A surface crowded with glutamates sets an antibody a chemical problem: carboxylates that lose their water need polar partners, while the arginines, histidines and small nonpolar patches among them have different needs. The site here, made of helix, strand and loops, belonged to a Nudix hydrolase domain-containing protein from Nitrobacter.

Target sequence: MNNSYTREIAAALLIDVNGNVLLQQRDNIPHIIQPGKVGLFGGHREGEETFLECVVREIAEEISQHIPAERFQHLFSLDGADPEGPGGHLRGEFFVAYDVPTDALVITEGKLLIVLPDAIRKMQSKLTPTTLMAVNAFMSRQISPAGR

Starting antibody Fv: VH: EVQLQESGPSLVKPSQTLSLTCSVTGDSITRGRSSWIRKFPGNKLEYMGYINGDGKIVYHPSLKSRISITRDTSKNQYYLQLNSVTTEDTATYYCARDSLAYWGQGTSVTVSS VL: DIVLTQSPATLSVTPGDSVSLSCRASQSVYEFLHWYQQKSHESPRLLIKYADRLLSGIPSRFSGSGSGTDFTLSINSVETEDFGMYFCQQGLGRSYTFGGGTKLEIK

Structure prediction before any mutation:
């Protein structure tokens, strides 16, 4: 019986129809995780949902868009020390989705940042740790000879 | 299993602050979303707001000037404060978690002189 | 704001009847529509998530259907314990808007 606390999250790197990266500017409020940093859209897994179901729900809540599960591709998993919280263990699943239309977005949490892929390198210190991991995983896929 | 219990006063005078506590057992409030909902006389439900696992807070726009949701992770409790109450704030108040899958029993609050 | 309109406001039935309760959204909420039951002196109970996914422990006589703007909760062969209020709730965005409810009562 593990008595350490664990966060379980699902999050997605969203790519718009023009190839830009969609990120969330987090509020700069004391006592939240990663205040003022730039993060992914996503949140905590709830009840019996899978991590993929979680990311679909969180996107619907945060940007008011339905991106069905089949449009998400898996990037990486975390299961270990929480890089963002005050301690404990994180279980996280991280995805990418493409061709997100920006004209119809209704942002309900944080503020939207639309970032050119090349500009992300200049803002690495502003990214949450898991966002930096997701960006690095995404960029590694684009360099791959298989390229898909 | 996850259990939620509301506590606080049943009677509050107009212009005062309503303060309620939700005590959570069976899960950590840092893992998910912790919400407050109220039910008015006449069976109308209103979502009031939430605090999520990383501490981020969202309020219903109609309440934003009067509401405060906070938590104490060491006690596994979260709280509602509603300032400057009127008789229109008379309702049964519920705490709920996990996209409203788990609900407390509710606590009836009357705002009256 | 997304408005959910439930109809009828009251539905009077005899145990054994089959019934359908309607929830209509003012704009598409896709499949992000949930159904709750609230009996007298109880807290709400989540019955159905995402239009048609029945929660564990809910009797199979309950079912949900619909997407977009038009949703239905169906009860096949109503039992005496089913009388009470039924609410729909949408999960698109962060407002969690509720419908006004349908009262299911004994004829």
């Amino acid at each position: 019986m593990n008595n350490s606390y664990t966060r379980e999250i699902a999050a997605a790197l969203l790519i718009d129809v023009n190839g830009n990266v969609l990120l969330q500017q987090r509020d700069n409020i004391p006592h939240i995780i990663q205040p003022g940093k730039v993060g992914l859209f996503g949140g905590h897994r709830e009840g019996e949902e899978t991590f993929l179901e979680c990311v679909v729900r969180e996107i619907a809540e945060e940007i008011s868009q339905h991106i069905p599960a089949e449009r998400f591709q898996h990037l990486f998993s975390l299961d270990g020390a929480d890089p963002e919280g005050p301690g404990g263990h994180l279980r996280g699943e991280f995805f990418v989705a493409y061709d997100v239309p920006t004209d119809a977005l209704v942002i309900t949490e944080g503020k939207l940042l639309i970032v050119l892929p090349d500009a992300i390198r200049k803002m690495q210190s502003k990214l949450t740790p898991t966002t930096l991991m997701a960006v690095n995983a995404f960029m590694s896929r684009q360099i791959s000879p298989a390229g898909r | 299993e996850v259990q939620l219990q509301e506590s606080g006063p049943s009677l509050v005078k107009p212009s005062q602050t309503l303060s309620l506590t939700c005590s959570v057992t069976g899960d950590s409030i840092t893992r998910g979303r912790s919400s407050w909902i109220r039910k008015f006389p006449g069976n109308k439900l209103e979502y009031m707001g939430y605090i999520n696992g990383d501490g981020k807070i969202v309020y219903h726009p109609s309440l934003k000037s009067r509401i405060s949701i906070t938590r104490d992770t060491s006690k596994n409790q979260y709280y509602l404060q509603l300032n400057s109450v009127t008789t229109e704030d008379t309702a049964t108040y519920y705490c709920a978690r996990d996209s409203l899958a788990y609900w407390g029993q509710g606590t009836s609050v009357t705002v009256s002189s | 704001d997304i408005v959910l309109t439930q109809s009828p406001a009251t539905l009077s039935v005899t145990p054994g009847d089959s019934v359908s309760l309607s929830c209509r959204a003012s704009q598409s909420v896709y499949e992000f529509l949930h159904w709750y039951q609230q009996k007298s002196h109880e807290s709400p109970r989540l019955l159905i998530k995402y239009a048609d996914r029945l929660l564990s422990g809910i009797p199979s006589r309950f079912s949900g259907s619909g997407s977009g703007t038009d949703f239905t909760l169906s009860i096949n062969s109503v039992e005496t314990e089913d009388f009470g209020m039924y609410f729909c709730q949408q999960g698109l965005g962060r407002s969690y808007t509720f419908g006004g409810g349908t009262k299911l009562e004994i004829k």

Every structure and every effect on binding came from a prediction model, not from measurement. Numbering runs sequentially along each chain. Antibody residues are marked heavy or light, and all others are the target's. Each design was built on and compared with the template, the best design so far.

The first design combined light F32S in CDR-L1 with light G93V in CDR-L3. The phenylalanine had rested against Val56, Ala60 and His66, and the glycine had shared a backbone hydrogen bond with Ala60. Predicted affinity fell sharply, and the model could not place the antibody reliably. Losing the ring or crowding the glycine's backbone could each have been responsible.

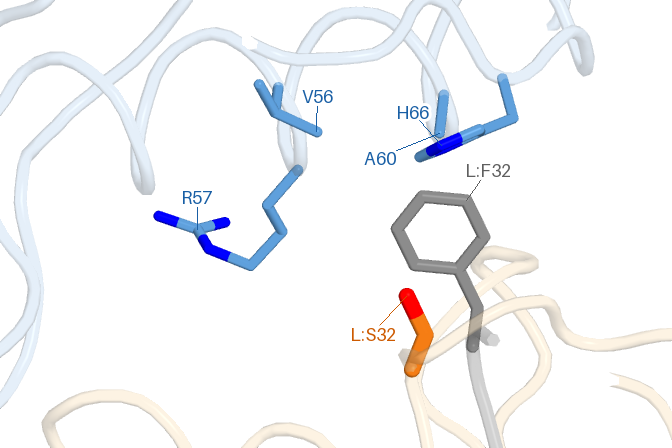
Light F32S beside Val56, Arg57, Ala60 and His66, with the old side chain gray, the new one orange and the target's residues blue. In every panel, a dashed line is a polar contact in that particular model; a bond that most other predictions lack is treated as absent in the text.

Light R94K replaced a CDR-L3 arginine that lay against Thr108 and hydrogen-bonded to its backbone. The substitution was predicted to be harmless, with no clear gain. Lysine touched Glu61, Glu62 and Thr108 and formed a salt bridge with Glu109, perhaps just offsetting the lost hydrogen bond. It was not kept.

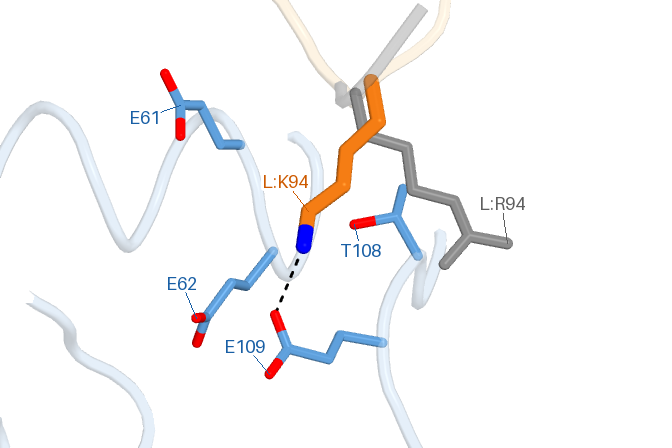
Light R94K among Glu61, Glu62, Thr108 and Glu109.

Nearby, light L92F changed a leucine in contact with Ala60 and Ser64. The modelled interface improved, and this design became the template. Phenylalanine kept those contacts and reached His66, suggesting that a broad ring covered the end of the helix more fully. Elsewhere, light Phe32 met Arg57, and the light Ser56 backbone bonded to Glu48.

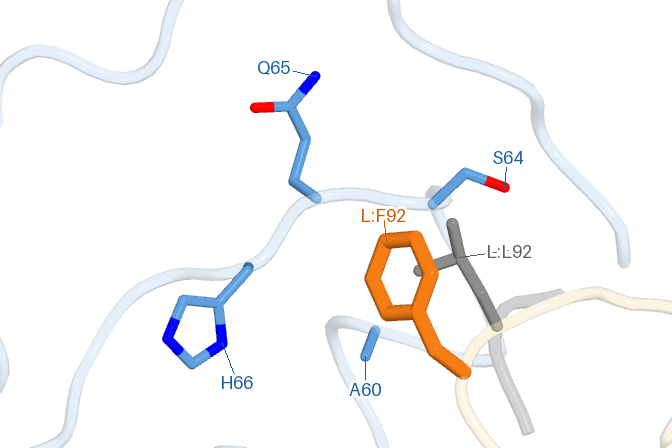
Light L92F with Ala60, Ser64, Gln65 and His66.

Heavy D54N in CDR-H2 was paired with heavy S99K in CDR-H3. The aspartate had formed a salt bridge with Arg26 and touched Ile33, while the serine had hydrogen-bonded to Glu46 through both backbone and side chain. The pair was predicted to be very harmful, and no dependable pose emerged. Neutralizing the aspartate would have removed its salt bridge, and lysine may have been too long for the serine's place.

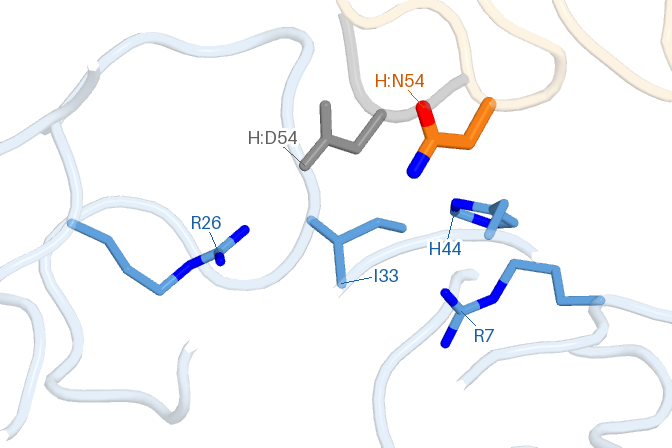
Heavy D54N with Arg7, Arg26, Ile33 and His44.

Heavy S99N changed that same serine, the partner of Glu46, on its own. Predicted affinity held level, and the template stood. Asparagine touched Glu46 without hydrogen-bonding to it, but the heavy Arg33 backbone gained such a bond, which may have compensated.

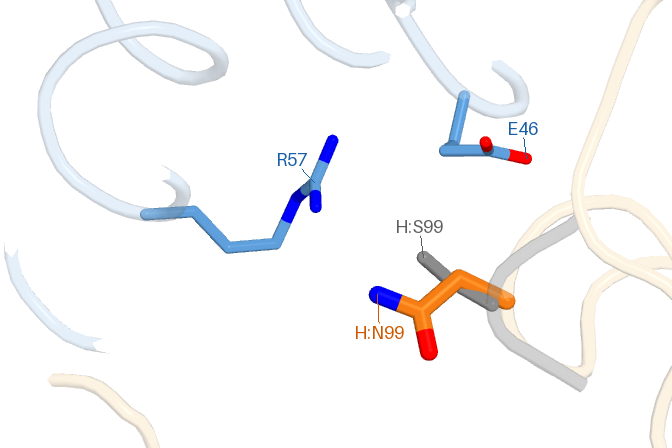
Heavy S99N near Glu46 and Arg57.

Next came heavy R33I in CDR-H1 with light Y50R in CDR-L2. The arginine had touched Glu46 and paired with Glu61, despite the like charge of nearby Arg57, and the tyrosine had hydrogen-bonded to Glu49. This design was predicted to bind more weakly and was dropped. Isoleucine only grazed Glu46 and Glu61, and the new arginine scarcely reached Glu53 and Val56. Polar contacts had apparently been surrendered on both chains for little return.

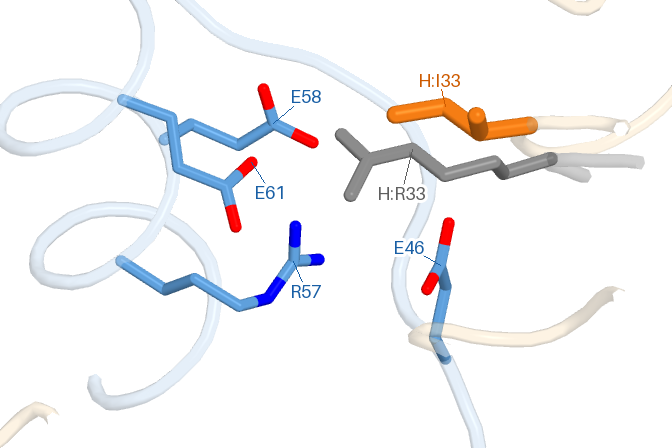
Heavy R33I with Glu46, Arg57, Glu58 and Glu61.

Light L55M altered a CDR-L2 leucine that only brushed Glu48. The modelled interface was about as good as before, and leucine stayed. Methionine made equally slight contact, as might be expected of a similar side chain at the rim.

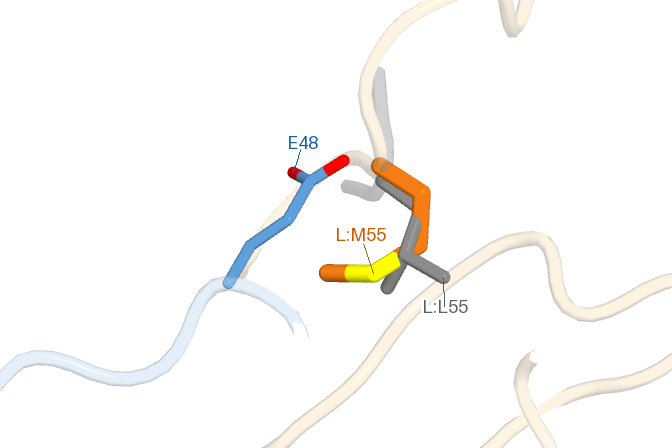
Light L55M beside Glu48.

Light R94K then returned, alongside heavy V58F in CDR-H2. The arginine had been lying against Thr108, whereas the valine had no lasting contact with the target. Predicted affinity rose, and both substitutions entered the template. Lysine hydrogen-bonded to the backbone and side chain of Thr108, touched Glu61 and formed a salt bridge with Glu109. The phenylalanine stayed clear of the target. Since lysine alone had made no difference in the starting antibody, indirect help from heavy Phe58 or the newer light Phe92 was plausible but unproven.

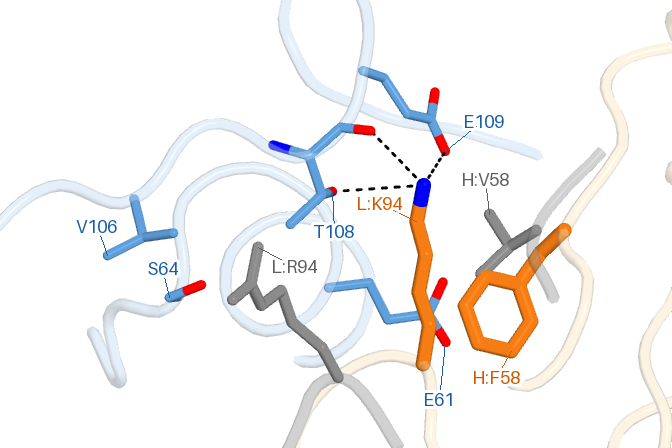
Light R94K and heavy V58F, with Glu61, Ser64, Val106, Thr108 and Glu109.

Heavy K56N was tried with light Y50D. The CDR-H2 lysine had paired with Glu109 while sitting close to positively charged Arg26, and the tyrosine had bonded to Glu49 and touched Glu53. The antibody was predicted to bind more tightly, making it the new template. Asparagine hydrogen-bonded to Glu109, and the new aspartate made no persistent contact. Heavy Asp54 gained a salt bridge with Arg7, and its backbone and that of heavy Gly32 bonded to His44. Relieving repulsion near Arg26 may have let these loops settle, though neither substitution was tested alone.

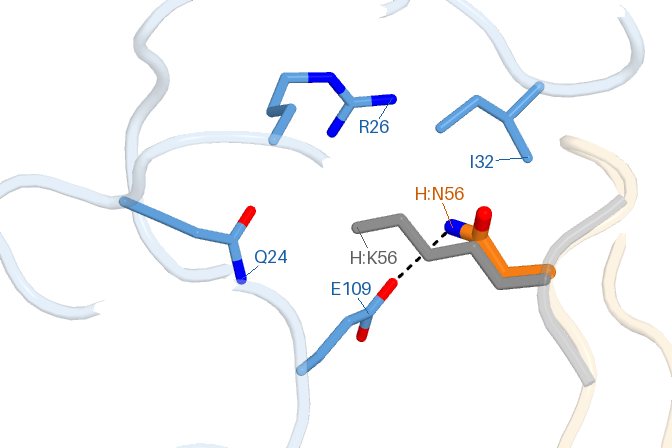
Heavy K56N with Gln24, Arg26, Ile32 and Glu109.

Heavy R31K and heavy D98G followed. The CDR-H1 arginine had lain along Tyr5 and Thr6, and the CDR-H3 aspartate had touched Glu46 and hydrogen-bonded to the Gly47 backbone. The modelled interface deteriorated, so neither was kept. Lysine found a salt bridge with Glu8, but glycine hardly met Glu46 or Gly47, and heavy Asp54 lost its backbone bond to His44. Removing the aspartate side chain may have loosened CDR-H3.

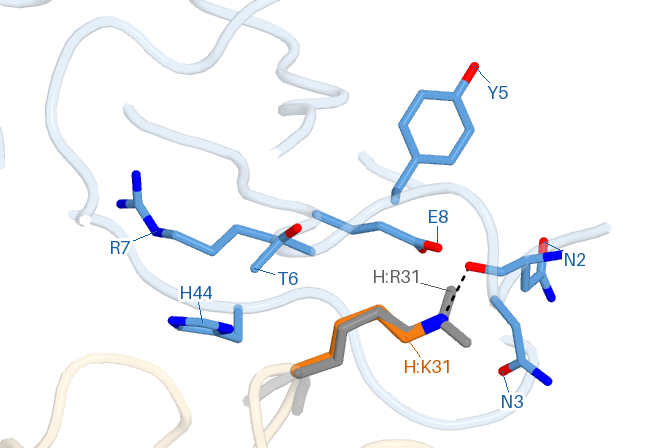
Heavy R31K with Tyr5, Thr6, Arg7, Glu8 and His44.

Heavy R31V, again replacing the arginine on Tyr5 and Thr6, came with light L55W, whose leucine now rested on Glu48. Together they were predicted to be severely harmful and were discarded. Valine barely reached Thr6 and His44, and tryptophan had no stable contact. Light Lys49 lost its salt bridge with Glu49, and light Ser56 its bonds to Glu48. Valine may have been too short, and tryptophan bulky enough to displace CDR-L2.

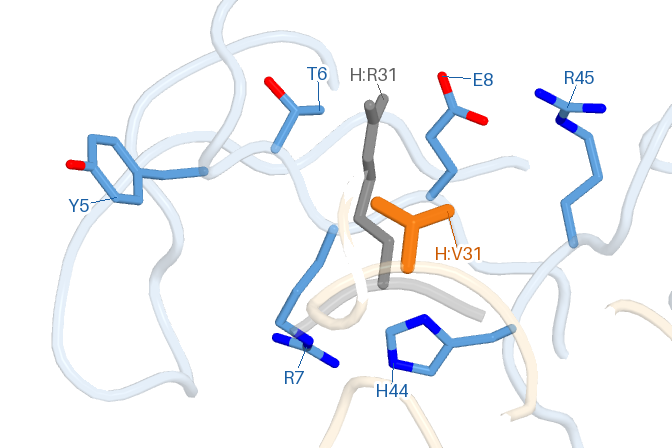
Heavy R31V with Tyr5, Thr6, Arg7, Glu8, His44 and Arg45.

Heavy T30Y and heavy G53I enlarged residues in CDR-H1 and CDR-H2 that had only skimmed His44 and, for the threonine, Arg7. Predicted affinity fell, leaving the template in place. Tyrosine reached Pro86 and isoleucine pressed on His44, but heavy Gly32 lost its bond to His44 and heavy Arg33 its salt bridge with Glu58. The added bulk probably pushed these polar partners apart.

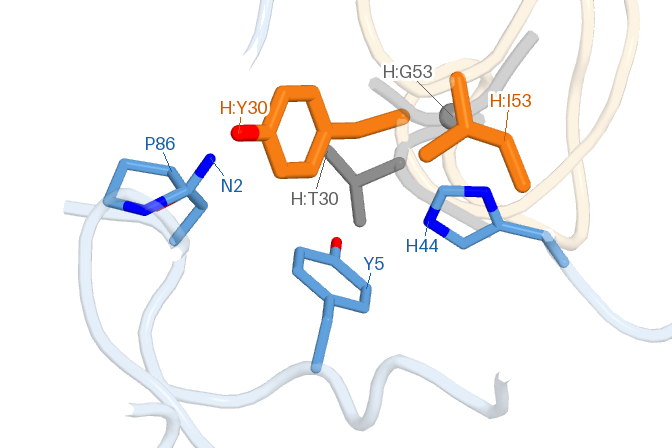
Heavy T30Y and G53I, with Asn2, Tyr5, His44 and Pro86.

Heavy R31K was then made alone, at the arginine touching Tyr5 and Thr6. It was predicted to be neutral and was not adopted. Lysine retained the Thr6 contact, so another long, basic side chain seemed adequate. This pointed to heavy D98G as the likelier cause of the earlier paired loss.

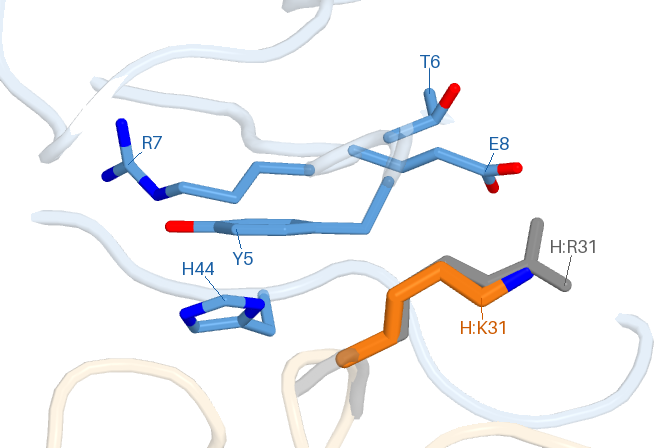
Heavy R31K with Tyr5, Thr6, Arg7, Glu8 and His44.

Another design joined heavy R31K to heavy D98F, replacing the residues that met Tyr5 and Thr6, and Glu46 and Gly47, respectively. It was predicted to bind more weakly and was set aside. Lysine bonded to the Tyr5 backbone. Phenylalanine covered Glu46 and Gly47 but could not supply the aspartate's hydrogen bond, and heavy Asp54 lost its salt bridge with Arg7. With lysine tolerated alone, heavy position 98 again seemed responsible, and bulk appeared no replacement for polarity.

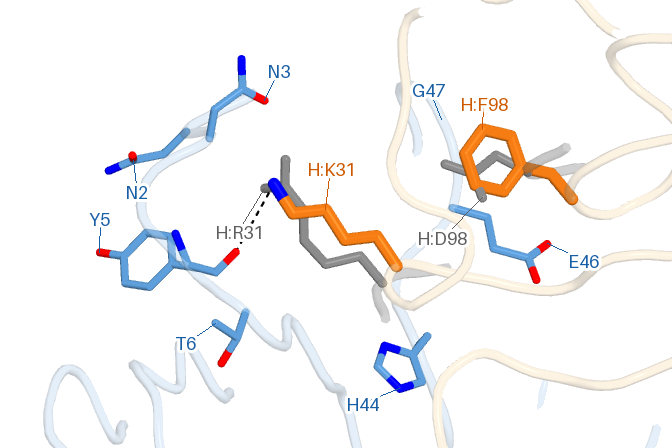
Heavy R31K and D98F, with Tyr5, Thr6, His44, Glu46 and Gly47.

Heavy R33N was combined with heavy Y102F. By now the arginine formed salt bridges with Glu46, Glu58 and Glu61, while the CDR-H3 tyrosine merely grazed Gly47. Predicted affinity dropped steeply, with no convincing pose, and the template stood. A short, neutral amide probably could not serve that acidic cluster, although a cost from the missing tyrosine hydroxyl could not be excluded.

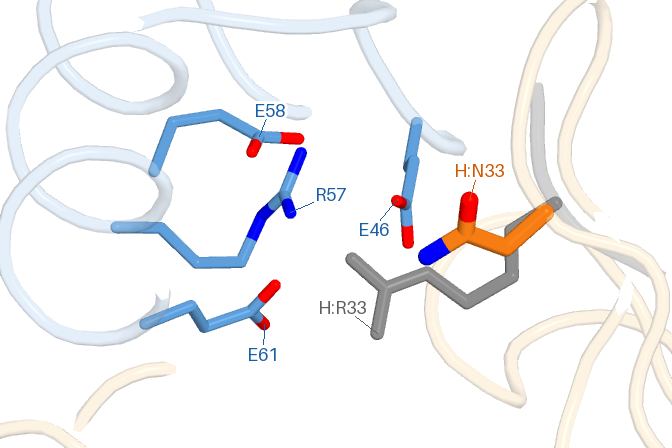
Heavy R33N laid onto the template's pose, with Glu46, Arg57, Glu58 and Glu61.

Heavy I57T changed a CDR-H2 residue with no regular target contact. The modelled interface neither improved nor deteriorated appreciably, and isoleucine remained. Threonine also stayed away from the target, which probably explained the indifference.

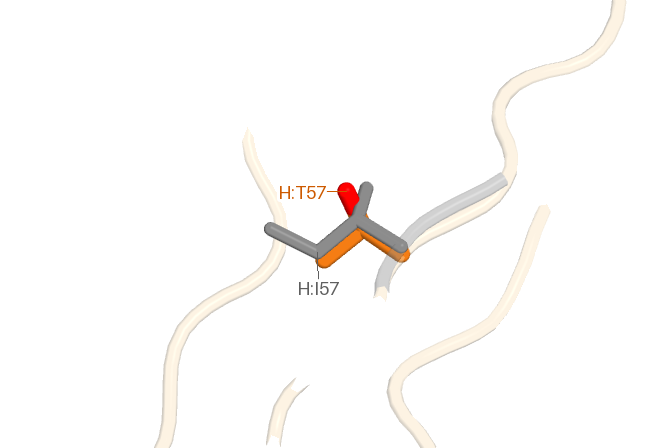
Heavy I57T, with no target residue close enough to draw.

The best design overall carried heavy K56N and V58F with light Y50D, L92F and R94K. It had a confidently modelled interface and was predicted to bind far more tightly than the starting antibody.

Final sequences: VH: EVQLQESGPSLVKPSQTLSLTCSVTGDSITRGRSSWIRKFPGNKLEYMGYINGDGNIFYHPSLKSRISITRDTSKNQYYLQLNSVTTEDTATYYCARDSLAYWGQGTSVTVSS VL: DIVLTQSPATLSVTPGDSVSLSCRASQSVYEFLHWYQQKSHESPRLLIKDADRLLSGIPSRFSGSGSGTDFTLSINSVETEDFGMYFCQQGFGKSYTFGGGTKLEIK

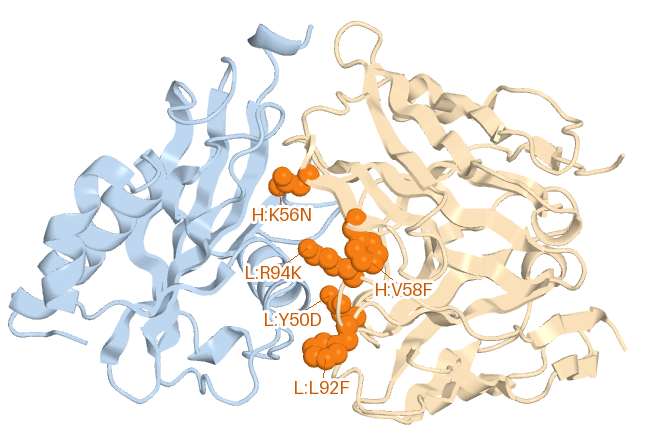
The final complex, with the target pale blue, the antibody pale orange and side chains differing from the start as orange spheres.

For this target, the predictions favored a long, positive side chain at heavy 33, facing Glu46, Glu58 and Glu61, and aromatic rings at light 32 and 92 over Ala60 and His66. They favored keeping aspartate at heavy 54, by Arg7 and His44, and at heavy 98, by the Gly47 backbone. Around Thr108 and Glu109, the preferred arrangement was lysine at light 94 with neutral asparagine at heavy 56, each adopted along with a substitution that made no direct contact. Arginine or lysine suited heavy 31, serine or asparagine heavy 99, and leucine or methionine light 55.

The predictions disfavored designs that removed the charge at heavy 33, 54 or 98, shortened heavy 31, stripped the ring from light 32, or added bulk at heavy 30, 53 and 99 or light 55 and 93. These warnings came from paired substitutions, so individual blame remained uncertain. Even on so acidic a surface, the models favored positive charge only where it could reach a carboxylate, and new packing only where the surrounding polar network survived.